Student: What stands out at this site on restriction endonuclease subunit S from Pleurocapsales?

Tutor: A phenylalanine on a helical face, with aliphatic and charged side chains nearby. Nothing here is measured in a lab: the structures are computed, and every effect is judged from a predicted interface.

Student: The target sequence is: MGIPSEIQYIIERLNIELDYIQEQTQHGLGILKPLLNRFPNNNLLVQFYGYLNNSLFVVDVYKRRIQIIIELLQQENLSSEEIQATGEELSNLQGKTIESKIGLENIIQRLEALL

Our starting minibinder is: SSSSEEDEEEDAAKVAAILRRGERKFRAGEASAEELHDELFAELKEALPSAKKLIDAAGKAGKKSMEGGDVGVEDDEDFFEYLIENIKQLNKNL

Predicted complex (target, then binder):
Amino acid sequence: MGIPSEIQYIIERLNIELDYIQEQTQHGLGILKPLLNRFPNNNLLVQFYGYLNNSLFVVDVYKRRIQIIIELLQQENLSSEEIQATGEELSNLQGKTIESKIGLENIIQRLEALL
Amino acid sequence: SSSSEEDEEEDAAKVAAILRRGERKFRAGEASAEELHDELFAELKEALPSAKKLIDAAGKAGKKSMEGGDVGVEDDEDFFEYLIENIKQLNKNL
């Protein structure tokens, strides 16, 4: 066992952010579904649905990739290059997660303004 | 209402059948995962016409994520697995 503390910290932050995205997305879907029932052909609401559905899909994929990295890092005999590659992947996931969170928060604010 | 409950059961059965056919075609090598994405979403839109716009929006957003590198598709098997996950997520959210 030897997950470097820097990588462990990134994983912890990622899981927190992914849980936040999941929770906020389900909140947004809770607002959105009644609106779509009343206005099923509104293009903006339909686009929000596509984004929110994709956010849940992306969260599930990212959580699986993090789990694969955790399992890889628990192996003995990992090279420094292999460890570096996992750090780079996690840093990339962080950037994508921040972008997704910003877009999600925008959609949530717009949905809440319709209440 | 009670009609909403019956519609959900019928819709779930239709989605499950579409997924089974897609998996069979993929495992038999009859279509690439990208071809199946377009085929399965076309089948979903025909099977669930009241949700056609939502299905189209989910398909476009998911394909963009898979092609744009957001979910890190490495090969055809990954694309297929993510396609199936996207459809299952869509089914939960309809």
């Amino acid at each position: 066992m030897g997950i470097p503390s820097e990588i462990q910290y990134i994983i912890e932050r990622l899981n927190i952010e992914l849980d936040y995205i999941q929770e906020q997305t389900q909140h947004g879907l809770g607002i959105l579904k009644p609106l779509l029932n009343r206005f099923p052909n509104n293009n903006l609401l339909v686009q929000f649905y596509g984004y929110l559905n994709n956010s849940l899909f992306v969260v599930d994929v990212y959580k699986r990739r993090i789990q694969i990295i955790i399992e890889l890092l628990q192996q003995e005999n990992l090279s420094s290059e292999e460890i570096q590659a996992t750090g780079e992947e996690l840093s990339n996931l962080q950037g994508k997660t921040i972008e997704s969170k910003i877009g999600l928060e925008n959609i949530i604010q717009r949905l809440e303004a319709l209440l | 209402s009670s009609s909403s409950e019956e519609d959900e059961e019928e819709d779930a059965a239709k989605v499950a059948a579409i997924l089974r056919r897609g998996e069979r075609k993929f495992r038999a090598g009859e279509a690439s995962a990208e071809e199946l994405h377009d085929e399965l979403f076309a089948e979903l839109k025909e099977a669930l016409p009241s949700a056609k716009k939502l299905i189209d929006a989910a398909g476009k957003a998911g394909k963009k994520s898979m092609e744009g590198g957001d979910v890190g598709v490495e090969d055809d098997e990954d694309f297929f697995e993510y396609l199936i996950e996207n459809i299952k997520q869509l089914n939960k959210n309809l």

How does it sit?

Tutor: Its third and fourth helices and their connecting loop lie against the target, with binder M66, V71, Y82, E85 and N86 around that phenylalanine, F57. Each variant carries substitutions in the binder and faces the incumbent, the best design so far.

Student: Does D70Q+V71T+Q89D compromise binding relative to the start?

Tutor: Yes, severely, in the prediction. No reliable pose emerges, so the cause is unclear. Originally, loop residue D70 makes a backbone hydrogen bond with target Y62, V71 rests on target F57 and V61, and Q89 lies against target L56.

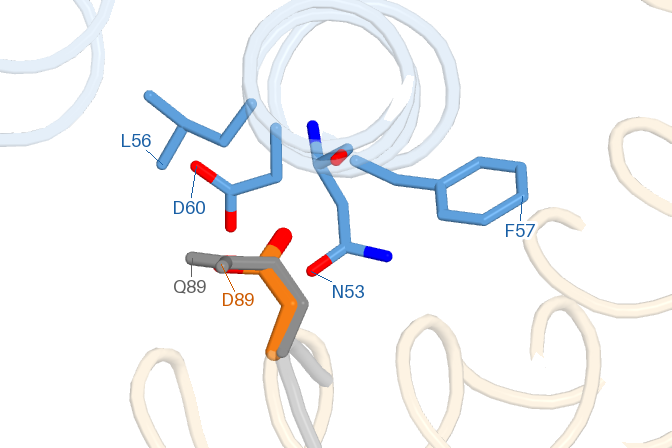
Q89D laid onto the earlier pose near N53, L56, F57 and D60, with the old side chain gray, the new orange and target residues blue. Here and below, any dashes link polar atoms that lie close in one sampled model; the text follows the consensus of the predictions, so the two can differ.

Student: Rank V71D+K92R against the incumbent: which binds more strongly?

Tutor: The incumbent, by a wide predicted margin. D71 forms salt bridges with target R65 and K96, but the valine's packing disappears, as do the loop's backbone bonds to the target. Position 92 only grazes target K33 either way. Charge pairing seems a poor replacement for nonpolar contact here.

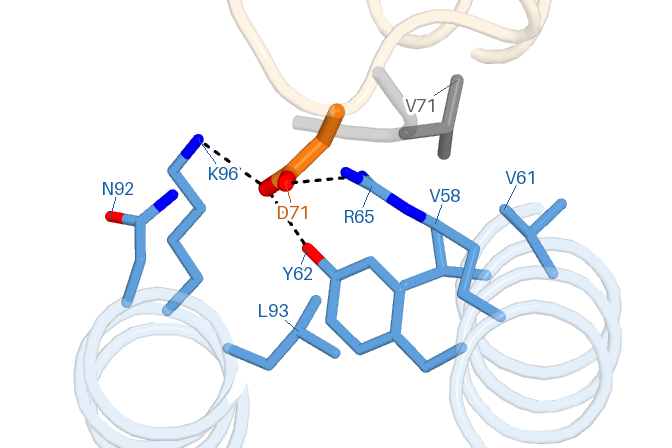
V71D with target V61, Y62, R65 and K96.

Student: If L54N+D70K+L94M were the only difference, would binding remain the same?

Tutor: No, it is predicted to fall sharply, leaving no dependable pose. L54, in helix 3, normally nestles against target L36, V46 and Y49. Asparagine plausibly suits that greasy patch badly, though the other substitutions may contribute.

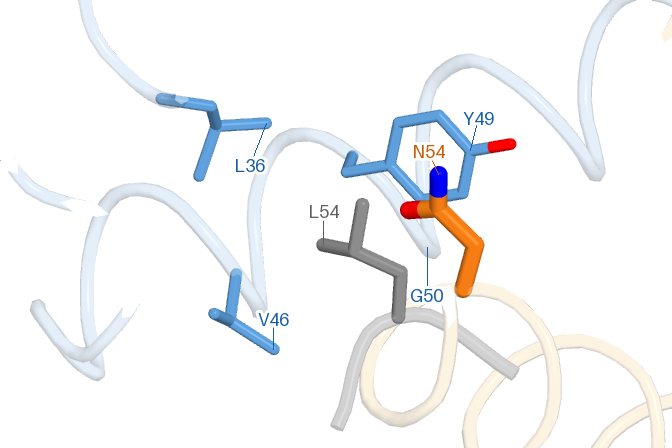
L54N laid onto the earlier pose near target L36, V46 and Y49.

Student: Is L54M+E85R+L94M harmful or helpful?

Tutor: Very harmful, the prediction suggests, again without a trustworthy pose. Methionine keeps position 54 nonpolar but changes its shape, while arginine puts a positive charge where E85 pairs with target R64. Either could matter; terminal L94 hardly reaches the target.

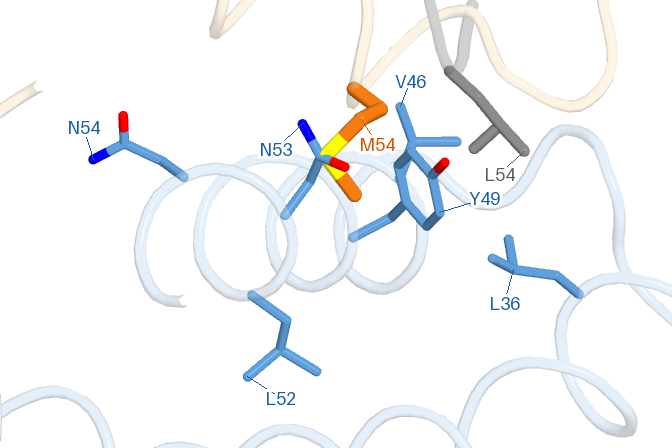
L54M laid onto the earlier pose near target L36, V46 and Y49.

Student: A61F+D78E: keep or toss?

Tutor: Keep; predicted binding improves, making this the incumbent. In helix 3, A61 touches only target N54, whereas phenylalanine also covers G50 and Y51. Having no side chain, that glycine presumably leaves room for a ring. The longer E78 also reaches target R65 for a salt bridge, so either substitution may help.

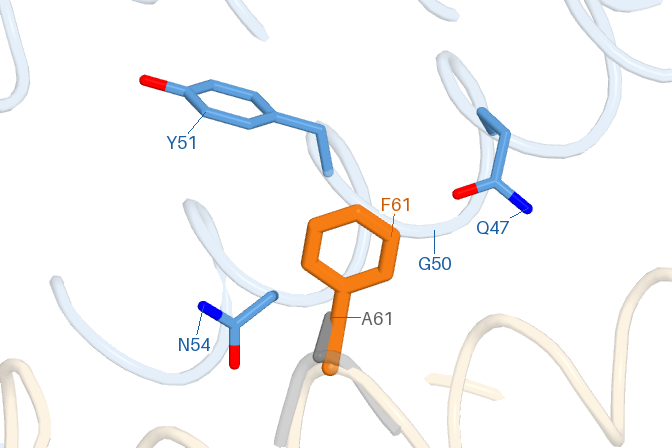
A61F with target Q47, G50, Y51 and N54.

Student: Does G69S+V71T compromise binding?

Tutor: Yes, the model ranks it lower. S69 gains a backbone bond to target K96, but T71, while holding its own to R65, stops packing against F57, V58 and V61. Threonine is nearly valine's shape, so its hydroxyl is a likely culprit.

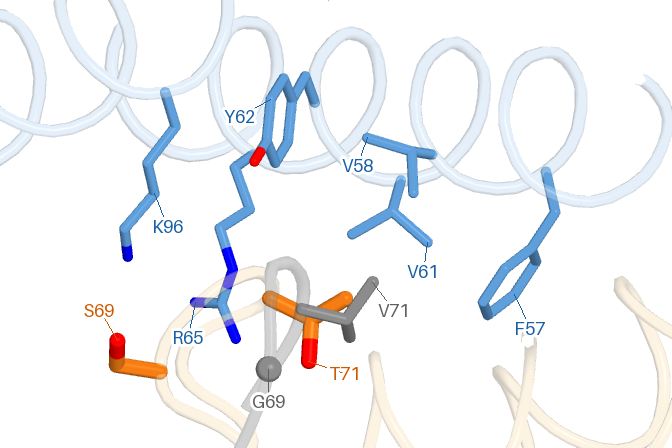
V71T and G69S with target F57, V58, V61, R65 and K96.

Student: Which binds more strongly, D70L+N86A or the incumbent?

Tutor: The variant appears stronger in the prediction and takes over. L70 retains the contact with target V58 and the backbone bond to Y62, and adds packing on K96, whose long hydrocarbon stem can suit leucine. A86 still touches target F57. Both substitutions remove polar groups from the interface, and their effects cannot be separated.

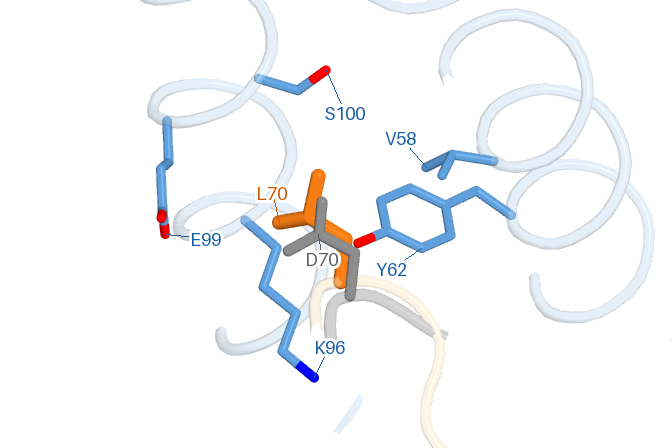
D70L with target V58, Y62, K96, E99 and S100.

Student: With F61N+M66F+V71Q, would binding stay the same?

Tutor: No, a large decrease is predicted. N61 loses the ring's contacts with target Q47 and Y51, Q71 leaves the hydrophobic patch, and neighboring L70 slips off target V58, Y62 and K96. F66 still meets target F57, so I suspect the polar replacements more.

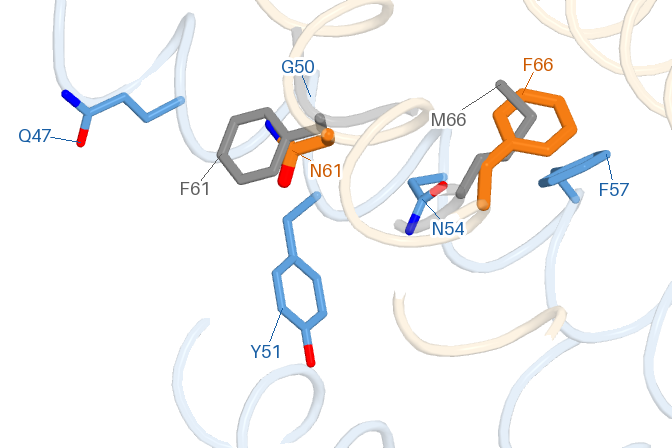
F61N and M66F with target Q47, G50, Y51, N54 and F57.

Student: Is G72E harmful or helpful?

Tutor: Neither, by prediction, so the incumbent stays. The glutamate hydrogen-bonds to target N92 and pairs with K96, but the backbone bonds from this position and V71 to target R65 go, along with some nearby packing. The gains and losses seem to cancel.

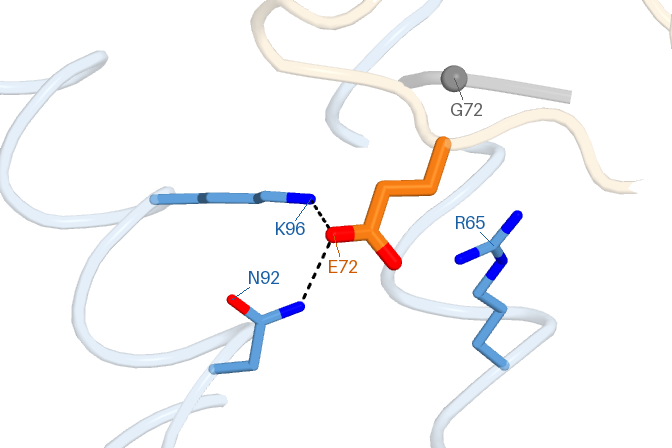
G72E with target R65, N92 and K96.

Student: Keep or toss S3L+E74K+Q89R?

Tutor: Keep; modelled binding improves, and this becomes the incumbent. In helix 4, R89 turns glutamine's hydrogen bond with target D60 into a salt bridge and lies along F57 as well as L56. Binder E81 also regains a salt bridge with target R64. Positions 3 and 74 make no lasting target contact, so arginine is the likeliest contributor.

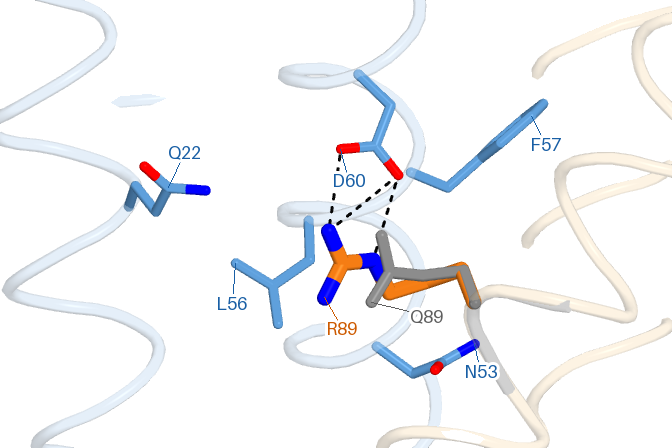
Q89R with target L56, F57 and D60.

Student: Does E85I compromise binding?

Tutor: No, it is a predicted improvement and the new incumbent. Position 85 gives up its salt bridge with target R64 and packs against F57 and D60 instead. This substitution comes alone, so the credit is its own. Covering the ring seems worth more than the charge pair, perhaps because binder E81 already engages R64.

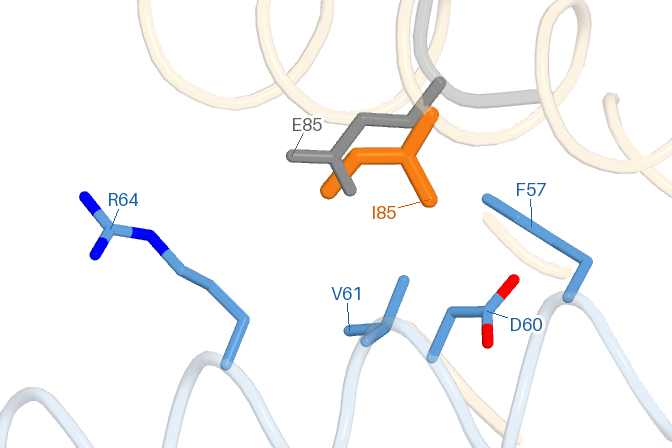
E85I with target F57, D60, V61 and R64.

Student: How does I85F+L90Y rank against the incumbent?

Tutor: The incumbent is predicted to bind more strongly. F85 reaches further, adding target V61 and R64, and Y90 stays on target Y49. Across in helix 3, however, A57 loses target V46 and G62 loses a backbone bond to target N54. The bulkier rings may nudge the binder out of place.

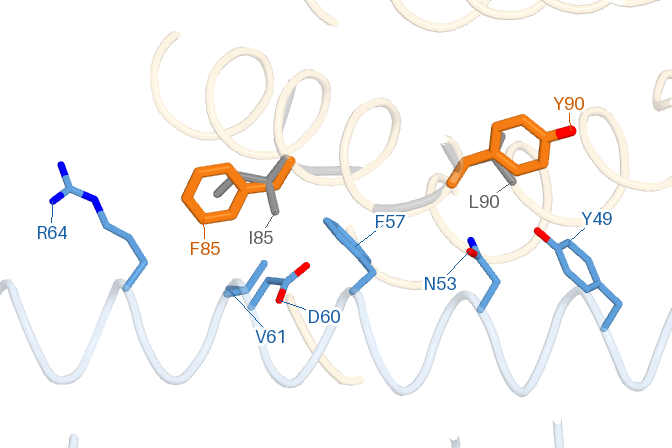
I85F and L90Y with target Y49, F57, D60, V61 and R64.

Student: If only K53R+E78D changed, would binding remain the same?

Tutor: Yes, about the same in the model, and the incumbent stands. Arginine lies against target N41 and V46 just as lysine does, and either acid at 78 merely brushes target R65. Both swaps preserve charge and contacts.

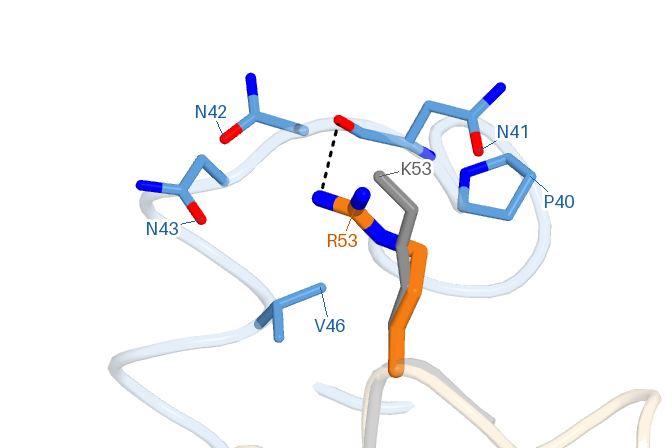
K53R with target P40, N41 and V46.

Student: Is L54S+L70A+I85E harmful or helpful?

Tutor: Strongly harmful, by prediction. S54 keeps target Y49 but loses L36 and V46. A70 cannot reach target K96, E99 and S100, which leucine covers in the incumbent. E85 trades its packing for the R64 salt bridge again. Each strips away nonpolar contact, so the blame may be shared.

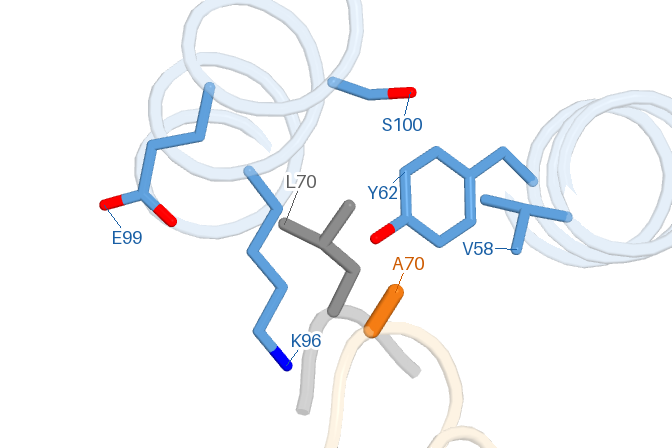
L70A with target V58, Y62, K96, E99 and S100.

Student: F61A+R89Q: keep or toss?

Tutor: Toss; predicted binding worsens. Alanine uncovers target Q47, G50 and Y51, while glutamine leaves F57 and holds D60 by only a hydrogen bond. Reverting both supports their joint value without showing which matters more.

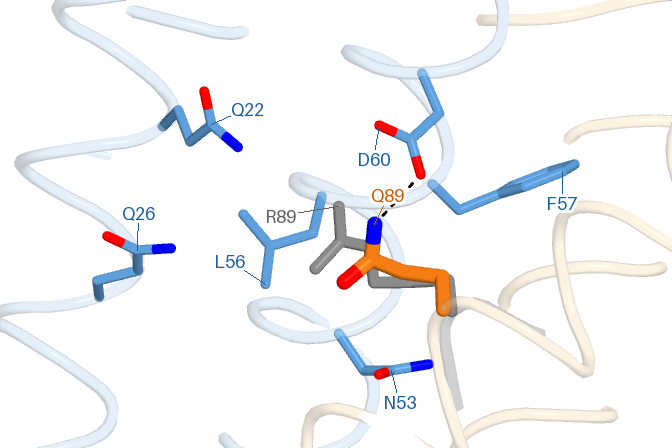
R89Q with target L56, F57 and D60.

Student: Does A58G+M66W+L90V compromise binding?

Tutor: Yes, heavily, according to the prediction, and no credible pose remains to explain it. Glycine could loosen helix 3, tryptophan could crowd target F57, and the shorter valine could fall short of target Y49.

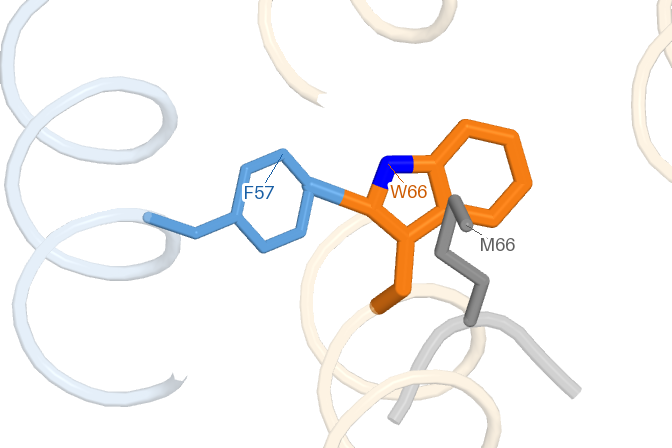
M66W with target F57.

Student: Which binds more strongly, M66L or the incumbent?

Tutor: Neither; they look equivalent in the model, so methionine stays. Leucine also rests on target F57, although binder V71 loses that contact and L70 loses target K96. A similarly sized nonpolar side chain seems adequate.

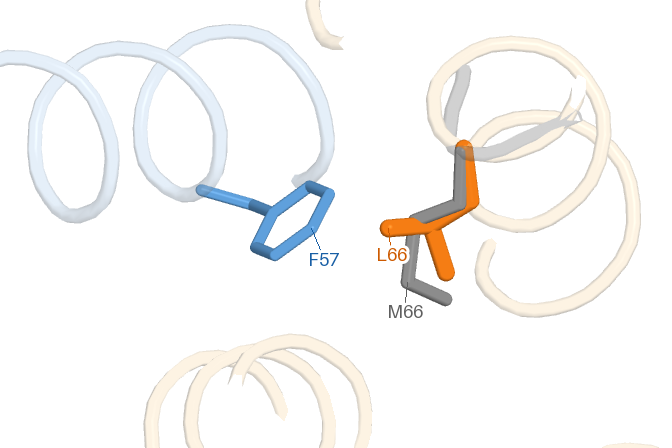
M66L with target F57.

Student: Would binding remain the same with A86F+L90N?

Tutor: No, it is expected to decrease. F86 touches target F57, as alanine already does, while N90 replaces leucine's packing on target Y49 with hydrogen bonds. The tyrosine may prefer a nonpolar partner, or position 86 may lack room for a ring.

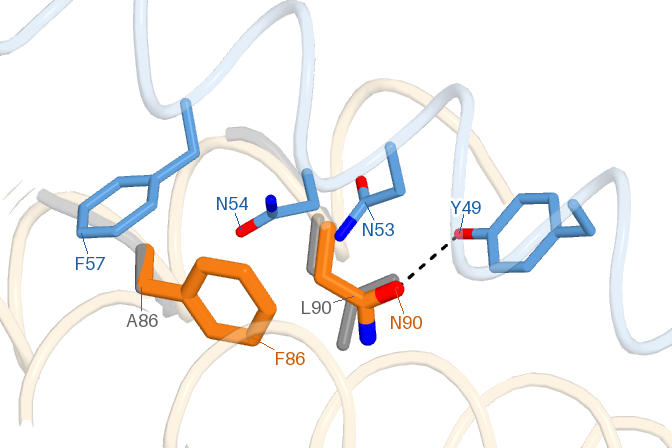
L90N and A86F with target Y49, N53, N54 and F57.

Student: Is K53A+R89I harmful or helpful?

Tutor: Neither, as predicted, so it is not adopted. A53 keeps target V46 but loses N41. I89 gives up the salt bridge yet packs on target L56, F57 and D60, which suggests that covering this surface can stand in for the charge.

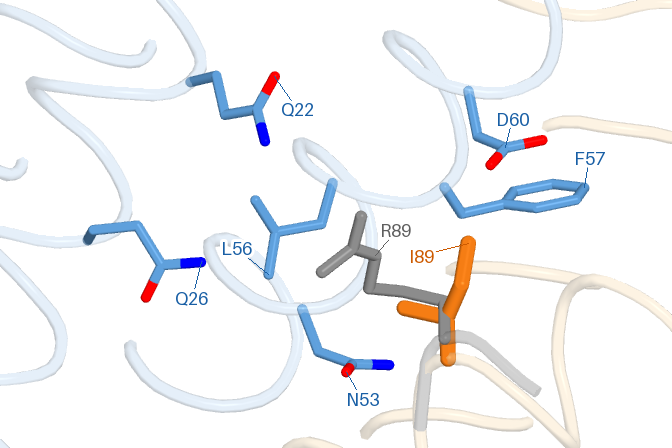
R89I with target L56, F57 and D60.

Student: Which design comes out best overall?

Tutor: The one carrying S3L+A61F+D70L+E74K+D78E+E85I+N86A+Q89R. It has a confidently modelled interface and is predicted to bind far better than the start: SSLSEEDEEEDAAKVAAILRRGERKFRAGEASAEELHDELFAELKEALPSAKKLIDAAGKFGKKSMEGGLVGVKDDEEFFEYLIIAIKRLNKNL

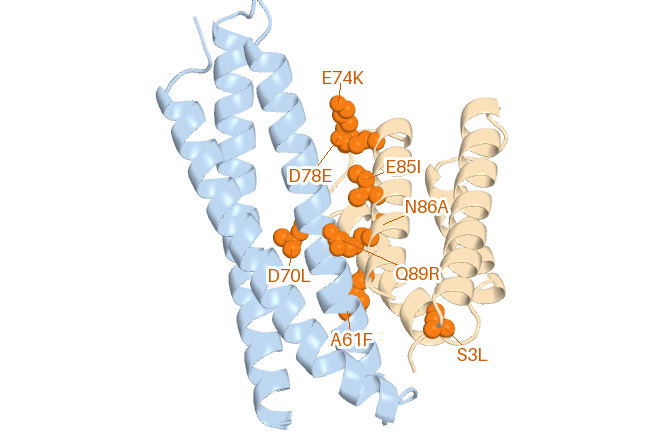
The final complex, with the target pale blue, the binder pale orange and side chains that differ from the start as orange spheres.

Student: So what does this target want from a binder?

Tutor: The predictions favor close nonpolar packing around target F57: valine at binder position 71, methionine or leucine at 66, isoleucine at 85, the original Y82 and a small alanine at 86. At 89, arginine or isoleucine covers target L56 and F57 while meeting D60.

Further out, they favor leucine at 54 against target L36, V46 and Y49, phenylalanine at 61 over target G50, leucine at 70 between target V58 and K96, and leucine at 90 on target Y49. The best design also keeps its loop's backbone bonds to target Y62 and R65, and pairs E81 with target R64. Binder positions 53, 72 and 78 look tolerant.

They disfavor polar replacements at 54, 61, 71 and 90, and extra bulk around 85, 86 and 90, though that evidence comes from combined substitutions. Above all, they warn against giving up snug hydrophobic contact to gain a salt bridge or hydrogen bond.